Q: The target is an ArnR1-like winged helix-turn-helix domain-containing protein from Nitrososphaeria, a group of archaea. The fold is best known from proteins that bind DNA. The binder is a nanobody, and both chains are numbered sequentially from their first residue.
Target sequence: MEYTPLDIIAMILETLNFKRGRILLNRFLPPDQLQNYLTVLQENRMLVYEEEKQTYKTTDKGMYFLQIYNQVGDLVAPTGI
Starting nanobody: QVQLVESGGGSVQAGGSLRLSCAASGQILSSYTFGWFRQAPGKEREGVAALHKRFRLTYYADSVKGRFTVSLDNAKNTVYLQMNSLKPEDTALYYCAAGKGLAGLGLEPEDYTYWGQGTQVTVSA

The predicted pose of the binder on its target:
Amino acid sequence: MEYTPLDIIAMILETLNFKRGRILLNRFLPPDQLQNYLTVLQENRMLVYEEEKQTYKTTDKGMYFLQIYNQVGDLVAPTGI
Amino acid sequence: QVQLVESGGGSVQAGGSLRLSCAASGQILSSYTFGWFRQAPGKEREGVAALHKRFRLTYYADSVKGRFTVSLDNAKNTVYLQMNSLKPEDTALYYCAAGKGLAGLGLEPEDYTYWGQGTQVTVSA
Repeated sequence: MEYTPLDIIAMILETLNFKRGRILLNRFLPPDQLQNYLTVLQENRMLVYEEEKQTYKTTDKGMYFLQIYNQVGDLVAPTGI
Repeated sequence: QVQLVESGGGSVQAGGSLRLSCAASGQILSSYTFGWFRQAPGKEREGVAALHKRFRLTYYADSVKGRFTVSLDNAKNTVYLQMNSLKPEDTALYYCAAGKGLAGLGLEPEDYTYWGQGTQVTVSA
């Protein structure tokens, strides 16, 4: 399946907030590809790794991206695109 | 608020096919995952198949993989479950469900907010 980098970023940011998120992402993305995106998203302050919980958290910047991404998707979705 | 209405259930002989439909109405967001669940008498409700609207990602329970196909008609906001090579053990009340985000691809009922009333599928030997 072919997804844009923005699609993959949205998948990651939306999913890593759930306890099963990394397992779900690995069903759809190769592990090395996922790791490359996780590194870039942390560098851009869209994700942060919480050492105490050993999990990722989407930052306010990451949540703002998702808001815009979803609004654009919802704007075109009622017409089937 | 989302309303889901299933249709297409019925009786069929083993080896046959049925297609279930789930018409979704209300505020259908592209971030929704749609799921099919089923419950046979005396058993727990189990996940069957799921599809994420925006990304078109799908996931299937092992018991139906290769036989069932979930699909979406975006223009109609209608989700389908094509069920081929049906077995008596597929007999159940089938539910359509919707939940926000990708979490629903794990096929856990707790990740789904909206539920239909169900449509009966009966497969005779």
Which part of the target does the nanobody face?

A: Mostly helical surface, with some loop. The target's Asp7, Ala10, Met11, Glu14, Thr15, Leu24, Arg27, Phe28, Tyr69, Asn70, Gly73 and Asp74 lie in helices, while Tyr3, Phe18, Arg20, Pro78 and Thr79 lie in loops. The site mixes greasy and aromatic patches with acidic residues (Asp7, Glu14, Asp74) and basic ones (Arg20, Arg27).

Q: How far can the outcomes be trusted?

A: Structures and outcomes alike are computed, a model's opinion of the interface and not a laboratory measurement. Whether any of these designs really binds is unknown.

Q: Trial 1 combines Phe55Met in CDR2 with Leu102Phe in CDR3. In the starting design, the first parent, Phe55 packs against the target's Tyr3, Asp7, Met11 and Tyr69 and its backbone hydrogen-bonds to Tyr3. Leu102 touches only Met11. Does the double variant represent a predicted improvement in binding?

A: Yes, an improvement is predicted, and this variant becomes the parent. Met55 keeps only Tyr3 and Asp7, but Phe102 covers Met11 and Glu14 and adds a backbone hydrogen bond to Glu14. The larger aromatic side chain at 102 may help, though the pair cannot be separated.

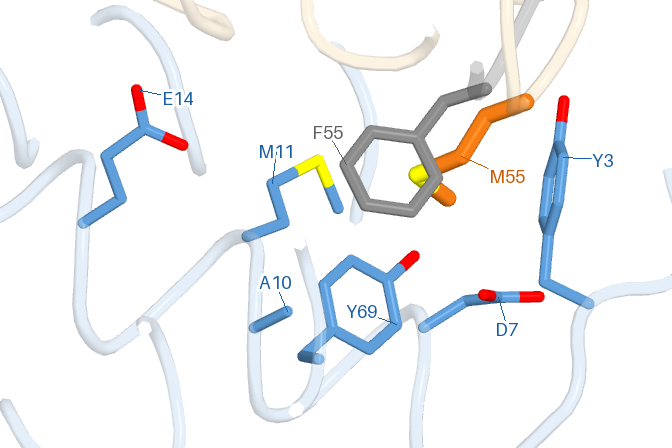
Phe55Met, with the old side chain in gray, the new one in orange and target residues, including Tyr3, Asp7 and Met11, in blue. Throughout, dashed lines are the polar contacts of just the one model drawn; the discussion ignores those that don't recur across predictions.

Q: Trial 2 pairs Leu29Lys in CDR1 with Phe102Ile. Leu29 lies against the target's Asp74; Phe102 has the Met11 and Glu14 contacts just described. How does this variant stack up against the parent on predicted binding?

A: Behind it, so the parent stays. Lys29 still meets Asp74, and Ile102 keeps both neighbors and the backbone hydrogen bond. Met55 trades Tyr3 for Met11. These contacts don't explain the drop; the loss of the aromatic ring at 102 is one possible cause.

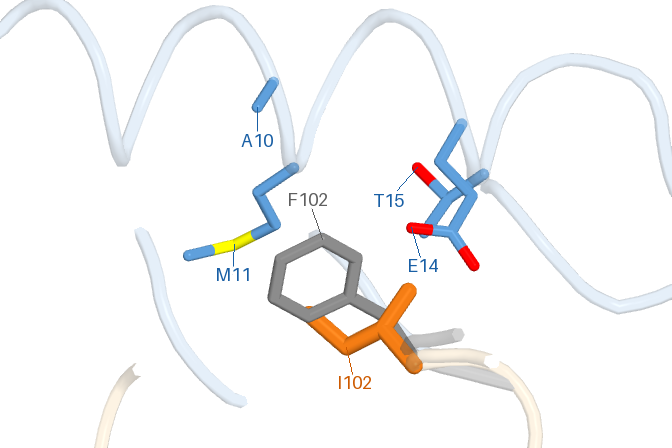
Phe102Ile, drawn with the target's Ala10, Met11, Glu14 and Thr15.

Q: Trial 3 makes Leu57Val in CDR2 and Leu105Tyr in CDR3. In the parent, Leu57 packs on the target's Tyr3 and Phe28, and Leu105 also rests on Phe28. Does the pair bring about stronger predicted binding?

A: No, binding is predicted to weaken greatly, and the parent is kept. The model cannot place this variant reliably, so there are no new contacts to read. Valine's smaller side chain may fill the greasy area around Phe28 less well, but either replacement could be responsible.

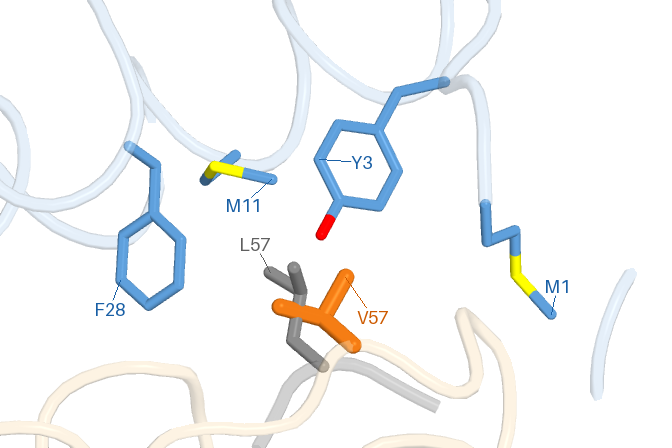
Leu57Val, drawn with the target's Met1, Tyr3, Met11 and Phe28.

Q: Trial 4 joins Ser30Asp in CDR1 to Tyr59Phe in CDR2. Ser30 packs on the target's Gly73 and hydrogen-bonds to Asp74 through both side chain and backbone. Tyr59 lies against Arg27 and Phe28. Where does this variant land relative to the parent?

A: Far below it, by prediction, so the parent is unchanged. Again the modelled placement is too uncertain to yield contacts. A likely problem is that Asp30 brings a negative charge next to the target's negative Asp74, though the change at 59 may contribute.

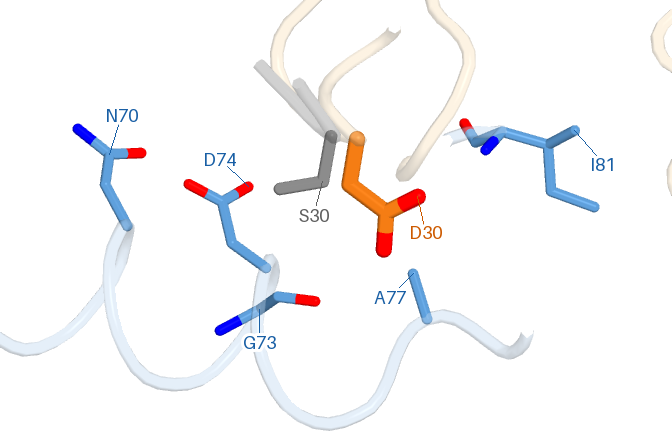
Ser30Asp, drawn with the target's Asn70, Gly73, Asp74, Ala77 and Ile81.

Q: Trial 5 has three replacements: Leu29Lys, plus Ala103Lys and Gly106Ala in CDR3. Leu29 packs on the target's Asp74, Ala103 on Phe18, and Gly106 only grazes Leu24 and Arg27. If they were made together, would you call the result a stronger or weaker binder?

A: Neither; it is predicted to be comparable, and the parent stays. Lys29 now only brushes Asp74, Lys103 holds Phe18, and Ala106 has slight contacts with Arg20, Leu24 and Arg27. Phe102 gains Ala10 and Leu105 gains Leu24. Small gains and losses may be canceling out.

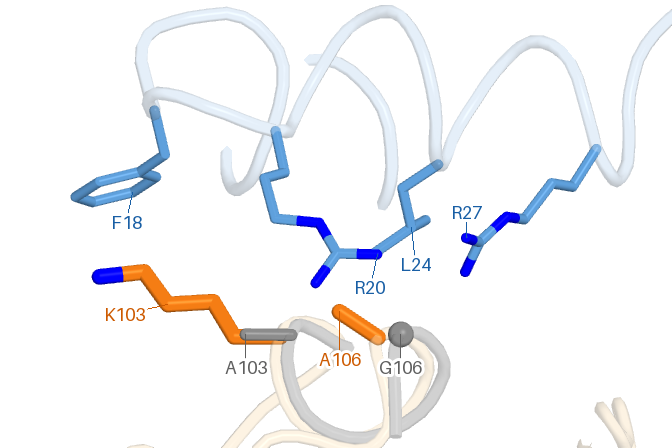
Ala103Lys and Gly106Ala, drawn with the target's Phe18, Arg20, Leu24 and Arg27.

Q: Trial 6 is a single replacement, Arg54His in CDR2. Arg54 packs on the target's Tyr69 and Gly73, and its side chain hydrogen-bonds to Tyr69, including the backbone. Does this variant represent a predicted improvement?

A: No, a large regression is predicted, and the parent stands. His54 hydrogen-bonds to Asp7 but loses Tyr69 and Gly73. Met55 gains a backbone hydrogen bond to Tyr3, while Ser30 loses Gly73 and Tyr59 loses Phe28. Histidine is shorter than arginine and probably cannot replace its several contacts.

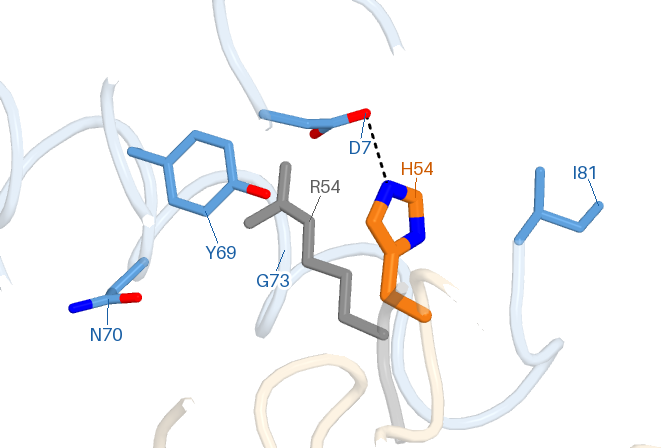
Arg54His, drawn with the target's Asp7, Tyr69, Asn70, Gly73 and Ile81.

Q: Trial 7 combines Leu29Lys, Ser31Asn in CDR1 and Ala103Lys. Leu29 packs on the target's Asp74 and Ala103 on Phe18, while Ser31 has only faint contact with Asn70 and Asp74. How does the trio stack up against the parent?

A: Ahead of it, by prediction, and it becomes the new parent. Asn31 hydrogen-bonds to Glu14 and Asn70; Lys29 and Lys103 keep their predecessors' contacts. Arg54 forms a salt bridge with Asp7, and Phe102 reaches Ala10 and Tyr69. Asparagine's polar side chain suits its polar neighbors, but the trio's effects aren't isolated.

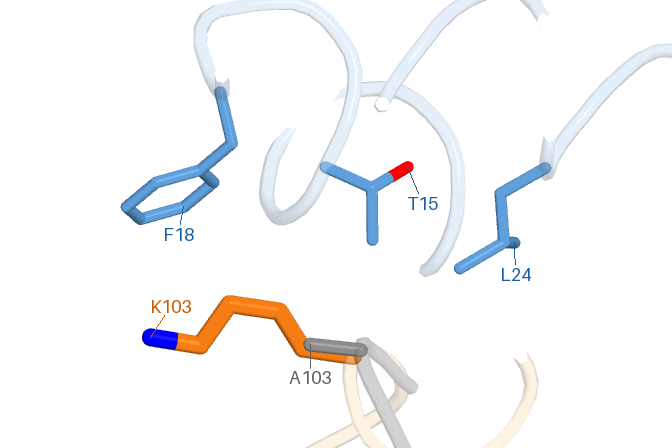
Ala103Lys, drawn with the target's Thr15, Phe18 and Leu24.

Q: Trial 8 is Arg56Tyr in CDR2. Arg56 has no lasting contact with the target. Does the replacement bring about stronger binding than the parent's?

A: No; predicted binding matches the parent, which is retained. Tyr56 merely skims the target's Tyr3. A position this detached probably has little influence.

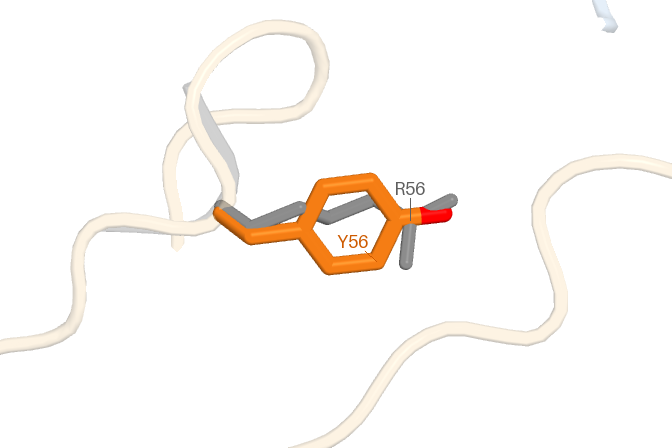
Arg56Tyr, with no target residue close enough to be drawn.

Q: Trial 9 is Gly26Ser, at the start of CDR1. Gly26 makes only marginal contact with the target's Gly80 and Ile81. Where does the variant land relative to the parent?

A: On par, by prediction, so the parent continues. Ser26 has no stable target contact. Since little was there to lose, a neutral result is reasonable.

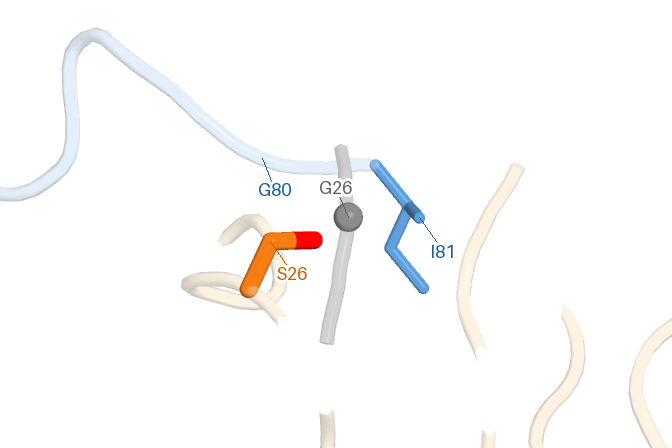
Gly26Ser, drawn with the target's Gly80 and Ile81.

Q: Trial 10 is Gly106Glu in CDR3. Gly106 sits lightly against the target's Leu24 and Arg27. If this replacement were made, would you call the result a stronger or weaker binder?

A: Weaker, by prediction, and the parent is kept. Glu106 does pack on Arg20 and Leu24 and forms a salt bridge with Arg20, and Met55 gains Met11. But Tyr59 loses its hydrogen bond to Arg27, and Phe102 loses Tyr69. The new charge pair apparently doesn't repay those losses.

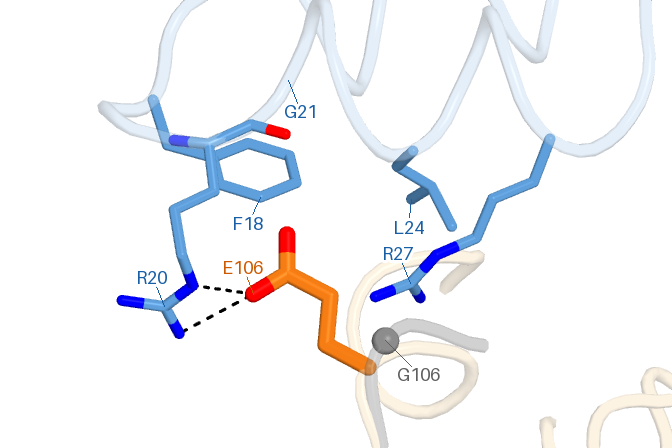
Gly106Glu, drawn with the target's Phe18, Arg20, Gly21, Leu24 and Arg27.

Q: Trial 11 is Tyr59Lys alone. In the current parent, Tyr59 hydrogen-bonds to the target's Arg27 and packs on both Arg27 and Phe28. Does the variant represent a predicted improvement?

A: No, a large regression is predicted, leaving the parent in place. Lys59 still lies against Arg27 but loses the hydrogen bond and Phe28. Leu105 also loses its backbone hydrogen bond to Arg27. Lysine lacks an aromatic ring and sets one positive charge beside another, a likely handicap.

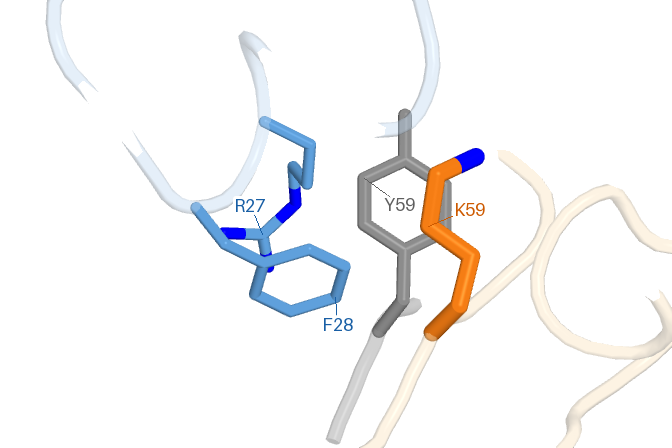
Tyr59Lys, drawn with the target's Arg27 and Phe28.

Q: Trial 12 brings together Tyr59Gly, Gly106Arg and Glu110Asp, the last two in CDR3. Tyr59 holds Arg27 and Phe28 as before, Gly106 barely meets Leu24 and Arg27, and Glu110 has no persistent target contact in this parent. How does the trio stack up?

A: Far behind the parent, by prediction, so nothing is carried forward. Gly59 hardly meets Arg27. Arg106 packs on Phe18 and Leu24, and its side chain hydrogen-bonds to the backbone of Lys19. Asp110 remains without steady contact, and Phe102 loses Tyr69. Removing the whole side chain at 59 is a plausible cause, but not an isolated one.

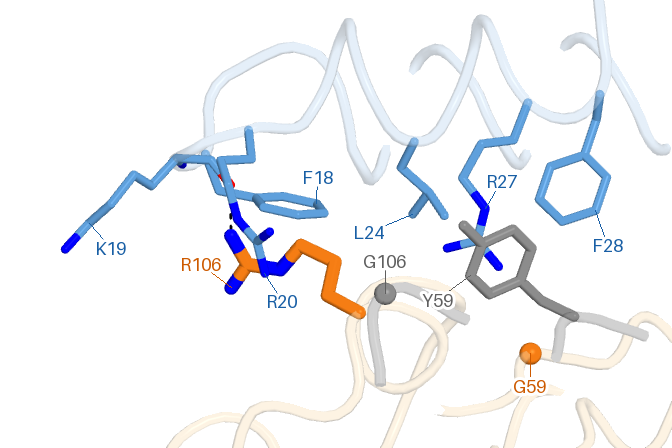
Gly106Arg and Tyr59Gly, drawn with the target's Phe18, Lys19, Arg20, Leu24, Arg27 and Phe28.

Q: Trial 13 is Gly106Ala by itself, in a parent that already carries Lys29, Asn31 and Lys103. Gly106 still has only its weak contacts with Leu24 and Arg27. Does the replacement bring about stronger binding?

A: Yes, stronger binding is predicted, and this variant becomes the parent. Ala106 packs on Arg20, and its backbone hydrogen-bonds to Arg27. Glu110 now packs on Arg20 too. Alanine probably adds a little contact without adding bulk or charge.

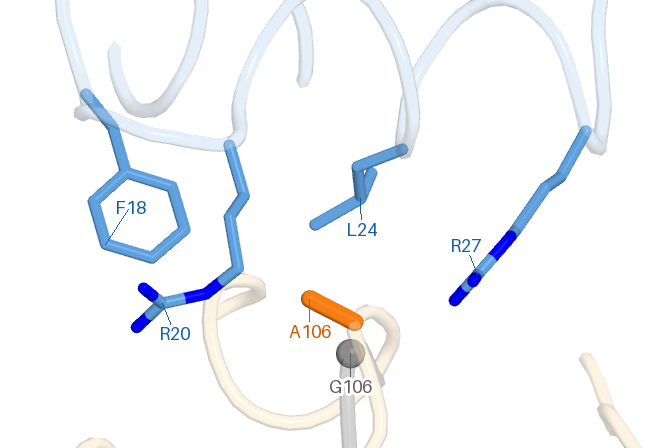
Gly106Ala, drawn with the target's Phe18, Arg20, Leu24 and Arg27.

Q: Trial 14 pairs Phe102Tyr with Glu110Asp. Phe102 packs on the target's Ala10, Met11, Glu14 and Tyr69 and has its backbone hydrogen bond to Glu14. Glu110 packs on Arg20 and forms a salt bridge with it. Where does the pair land relative to the parent?

A: Far below it, by prediction, and the parent remains. Tyr102 keeps only Met11 and Glu14, and Asp110 has no firm contact. Met55 gains a backbone hydrogen bond to Tyr3, but Ser30 loses Gly73, Asn31 loses Asn70, and Arg54 loses its salt bridge with Asp7. Aspartate's shorter side chain may not reach Arg20; the share due to Tyr102 is unclear.

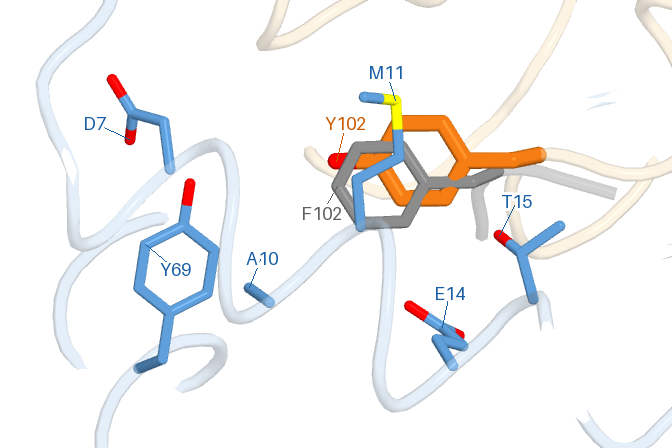
Phe102Tyr, drawn with the target's Asp7, Ala10, Met11, Glu14, Thr15 and Tyr69.

Q: Trial 15 combines Ile28Val in CDR1 with Arg56Tyr. Neither old residue has a dependable target contact. Would you call the result a stronger or weaker binder?

A: Neither; it is predicted to be comparable to before, and the parent stays. Val28 and Tyr56 don't engage the target steadily either, which fits the neutral result.

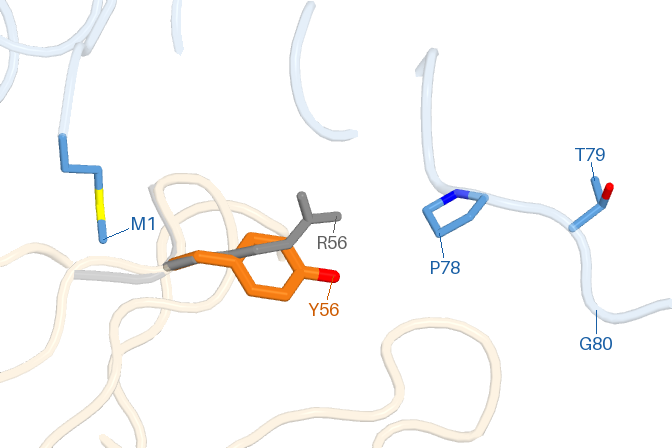
Arg56Tyr, drawn with the target's Met1, Pro78, Thr79 and Gly80.

Q: Trial 16 makes Leu57Ile and Tyr59Val, both in CDR2. Leu57 packs on the target's Tyr3, Met11 and Phe28, while Tyr59 packs on Arg27 and Phe28 and hydrogen-bonds to Arg27. Does the pair represent a predicted improvement?

A: No, a large regression is predicted, and the parent is kept. Ile57 loses Met11, and Val59 barely reaches Arg27 and Phe28. Met55 gains Met11 and Glu108 a salt bridge with Arg20, but Ala106 loses Arg20 and Arg27, and Glu110 no longer packs on Arg20. Valine has neither tyrosine's ring nor its polar group, which may matter most here.

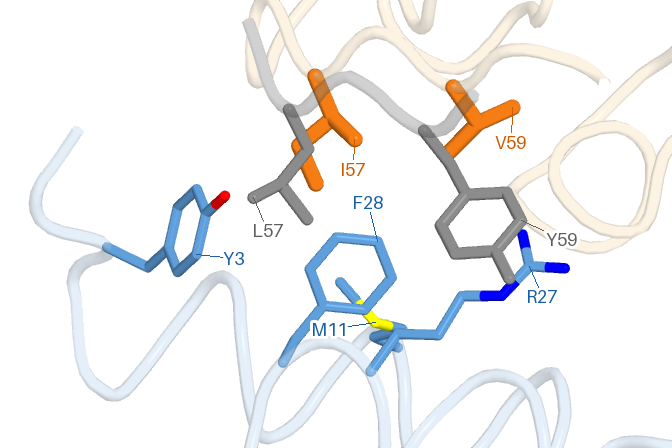
Leu57Ile and Tyr59Val, drawn with the target's Tyr3, Met11, Arg27 and Phe28.

Q: Trial 17 joins Asn31Gly, Arg54Pro and Glu110Leu. Asn31 hydrogen-bonds to the target's Glu14 and Asn70. Arg54 has its salt bridge with Asp7 and its packing and hydrogen bonds at Tyr69, and Glu110 pairs with Arg20. How does the trio stack up against the parent?

A: Far behind it, by prediction, so the parent is unchanged. Gly31 just brushes Asn70, while Pro54 and Leu110 have no reliable contact. Ser30 gains a side-chain hydrogen bond to Gly73's backbone, but Ala106 loses Arg20 and Asp111 loses Phe18. Three polar or charged side chains disappear at once, a likely reason, with no way to apportion the blame.

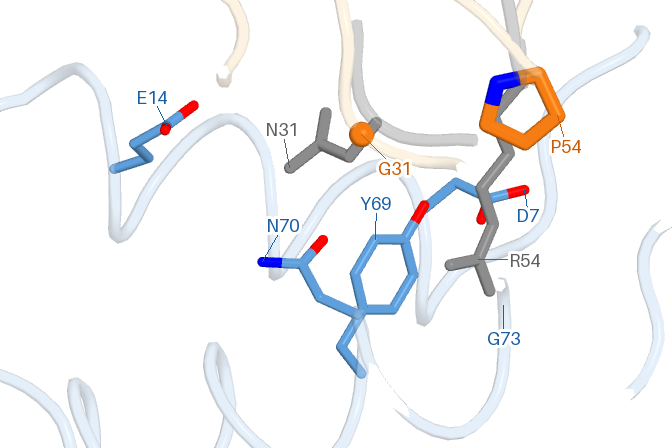
Arg54Pro and Asn31Gly, drawn with the target's Asp7, Glu14, Tyr69, Asn70 and Gly73.

Q: Trial 18 is Arg56Tyr alone, now in the parent with Ala106. Arg56 still lacks a stable target contact. Does it bring about stronger binding than the parent's?

A: No; predicted binding matches the parent, which is kept. Tyr56 makes no steady contact, so the swap probably changes little that matters.

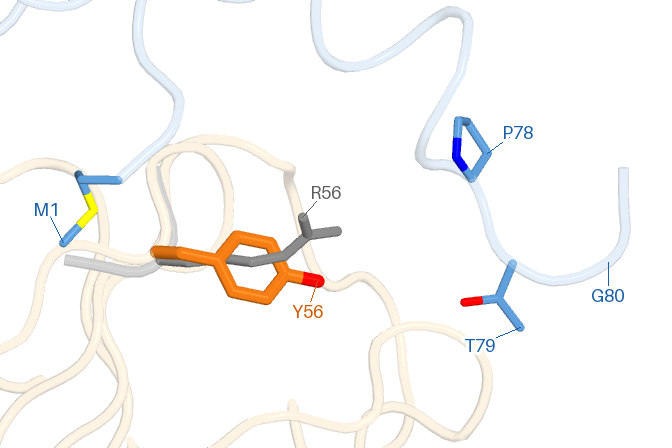
Arg56Tyr in the parent with Ala106, drawn with the target's Met1, Pro78, Thr79 and Gly80.

Q: Which design is the overall best?

A: The variant from trial 13. It differs from the start by Leu29Lys, Ser31Asn, Phe55Met, Leu102Phe, Ala103Lys and Gly106Ala. It is predicted to be far better than the start, with moderate confidence in its modelled interface.
Final nanobody: QVQLVESGGGSVQAGGSLRLSCAASGQIKSNYTFGWFRQAPGKEREGVAALHKRMRLTYYADSVKGRFTVSLDNAKNTVYLQMNSLKPEDTALYYCAAGKGFKGLALEPEDYTYWGQGTQVTVSA

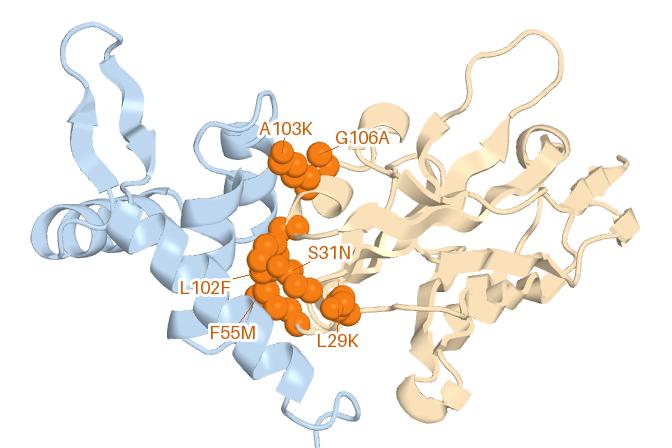
The whole final complex, with the target in pale blue, the binder in pale orange and the side chains that differ from the start as orange spheres.

Q: What does this target want from a binder?

A: The predictions favor tyrosine at 59, against the target's Arg27 and Phe28. Lysine alone there is much worse, and phenylalanine, glycine and valine all appear in much weaker combinations. They also favor arginine at 54, able to serve both Asp7 and Tyr69; histidine alone is a poor substitute.

At 106, small and uncharged looks best: alanine alone improves on glycine, glutamate alone is worse, and arginine appears in a failed trio. An added salt bridge is therefore no guarantee of a gain.

Other lessons are less certain because replacements came together. Leucine at 57 and 105 and phenylalanine at 102 seem to suit the greasy surface. Asparagine at 31 fits beside Glu14 and Asn70, and glutamate at 110 fits opposite Arg20. Serine at 30 looks safer than aspartate, which would face Asp74. Lysine at 29 and 103 is tolerated in good company, but its own contribution is unknown, as is that of methionine at 55.

Positions 26 and 56 appear indifferent to the changes tried, and 28 probably is too. The predictions favor protecting the contacts at 54 and 59 first, then making small, compatible additions around them.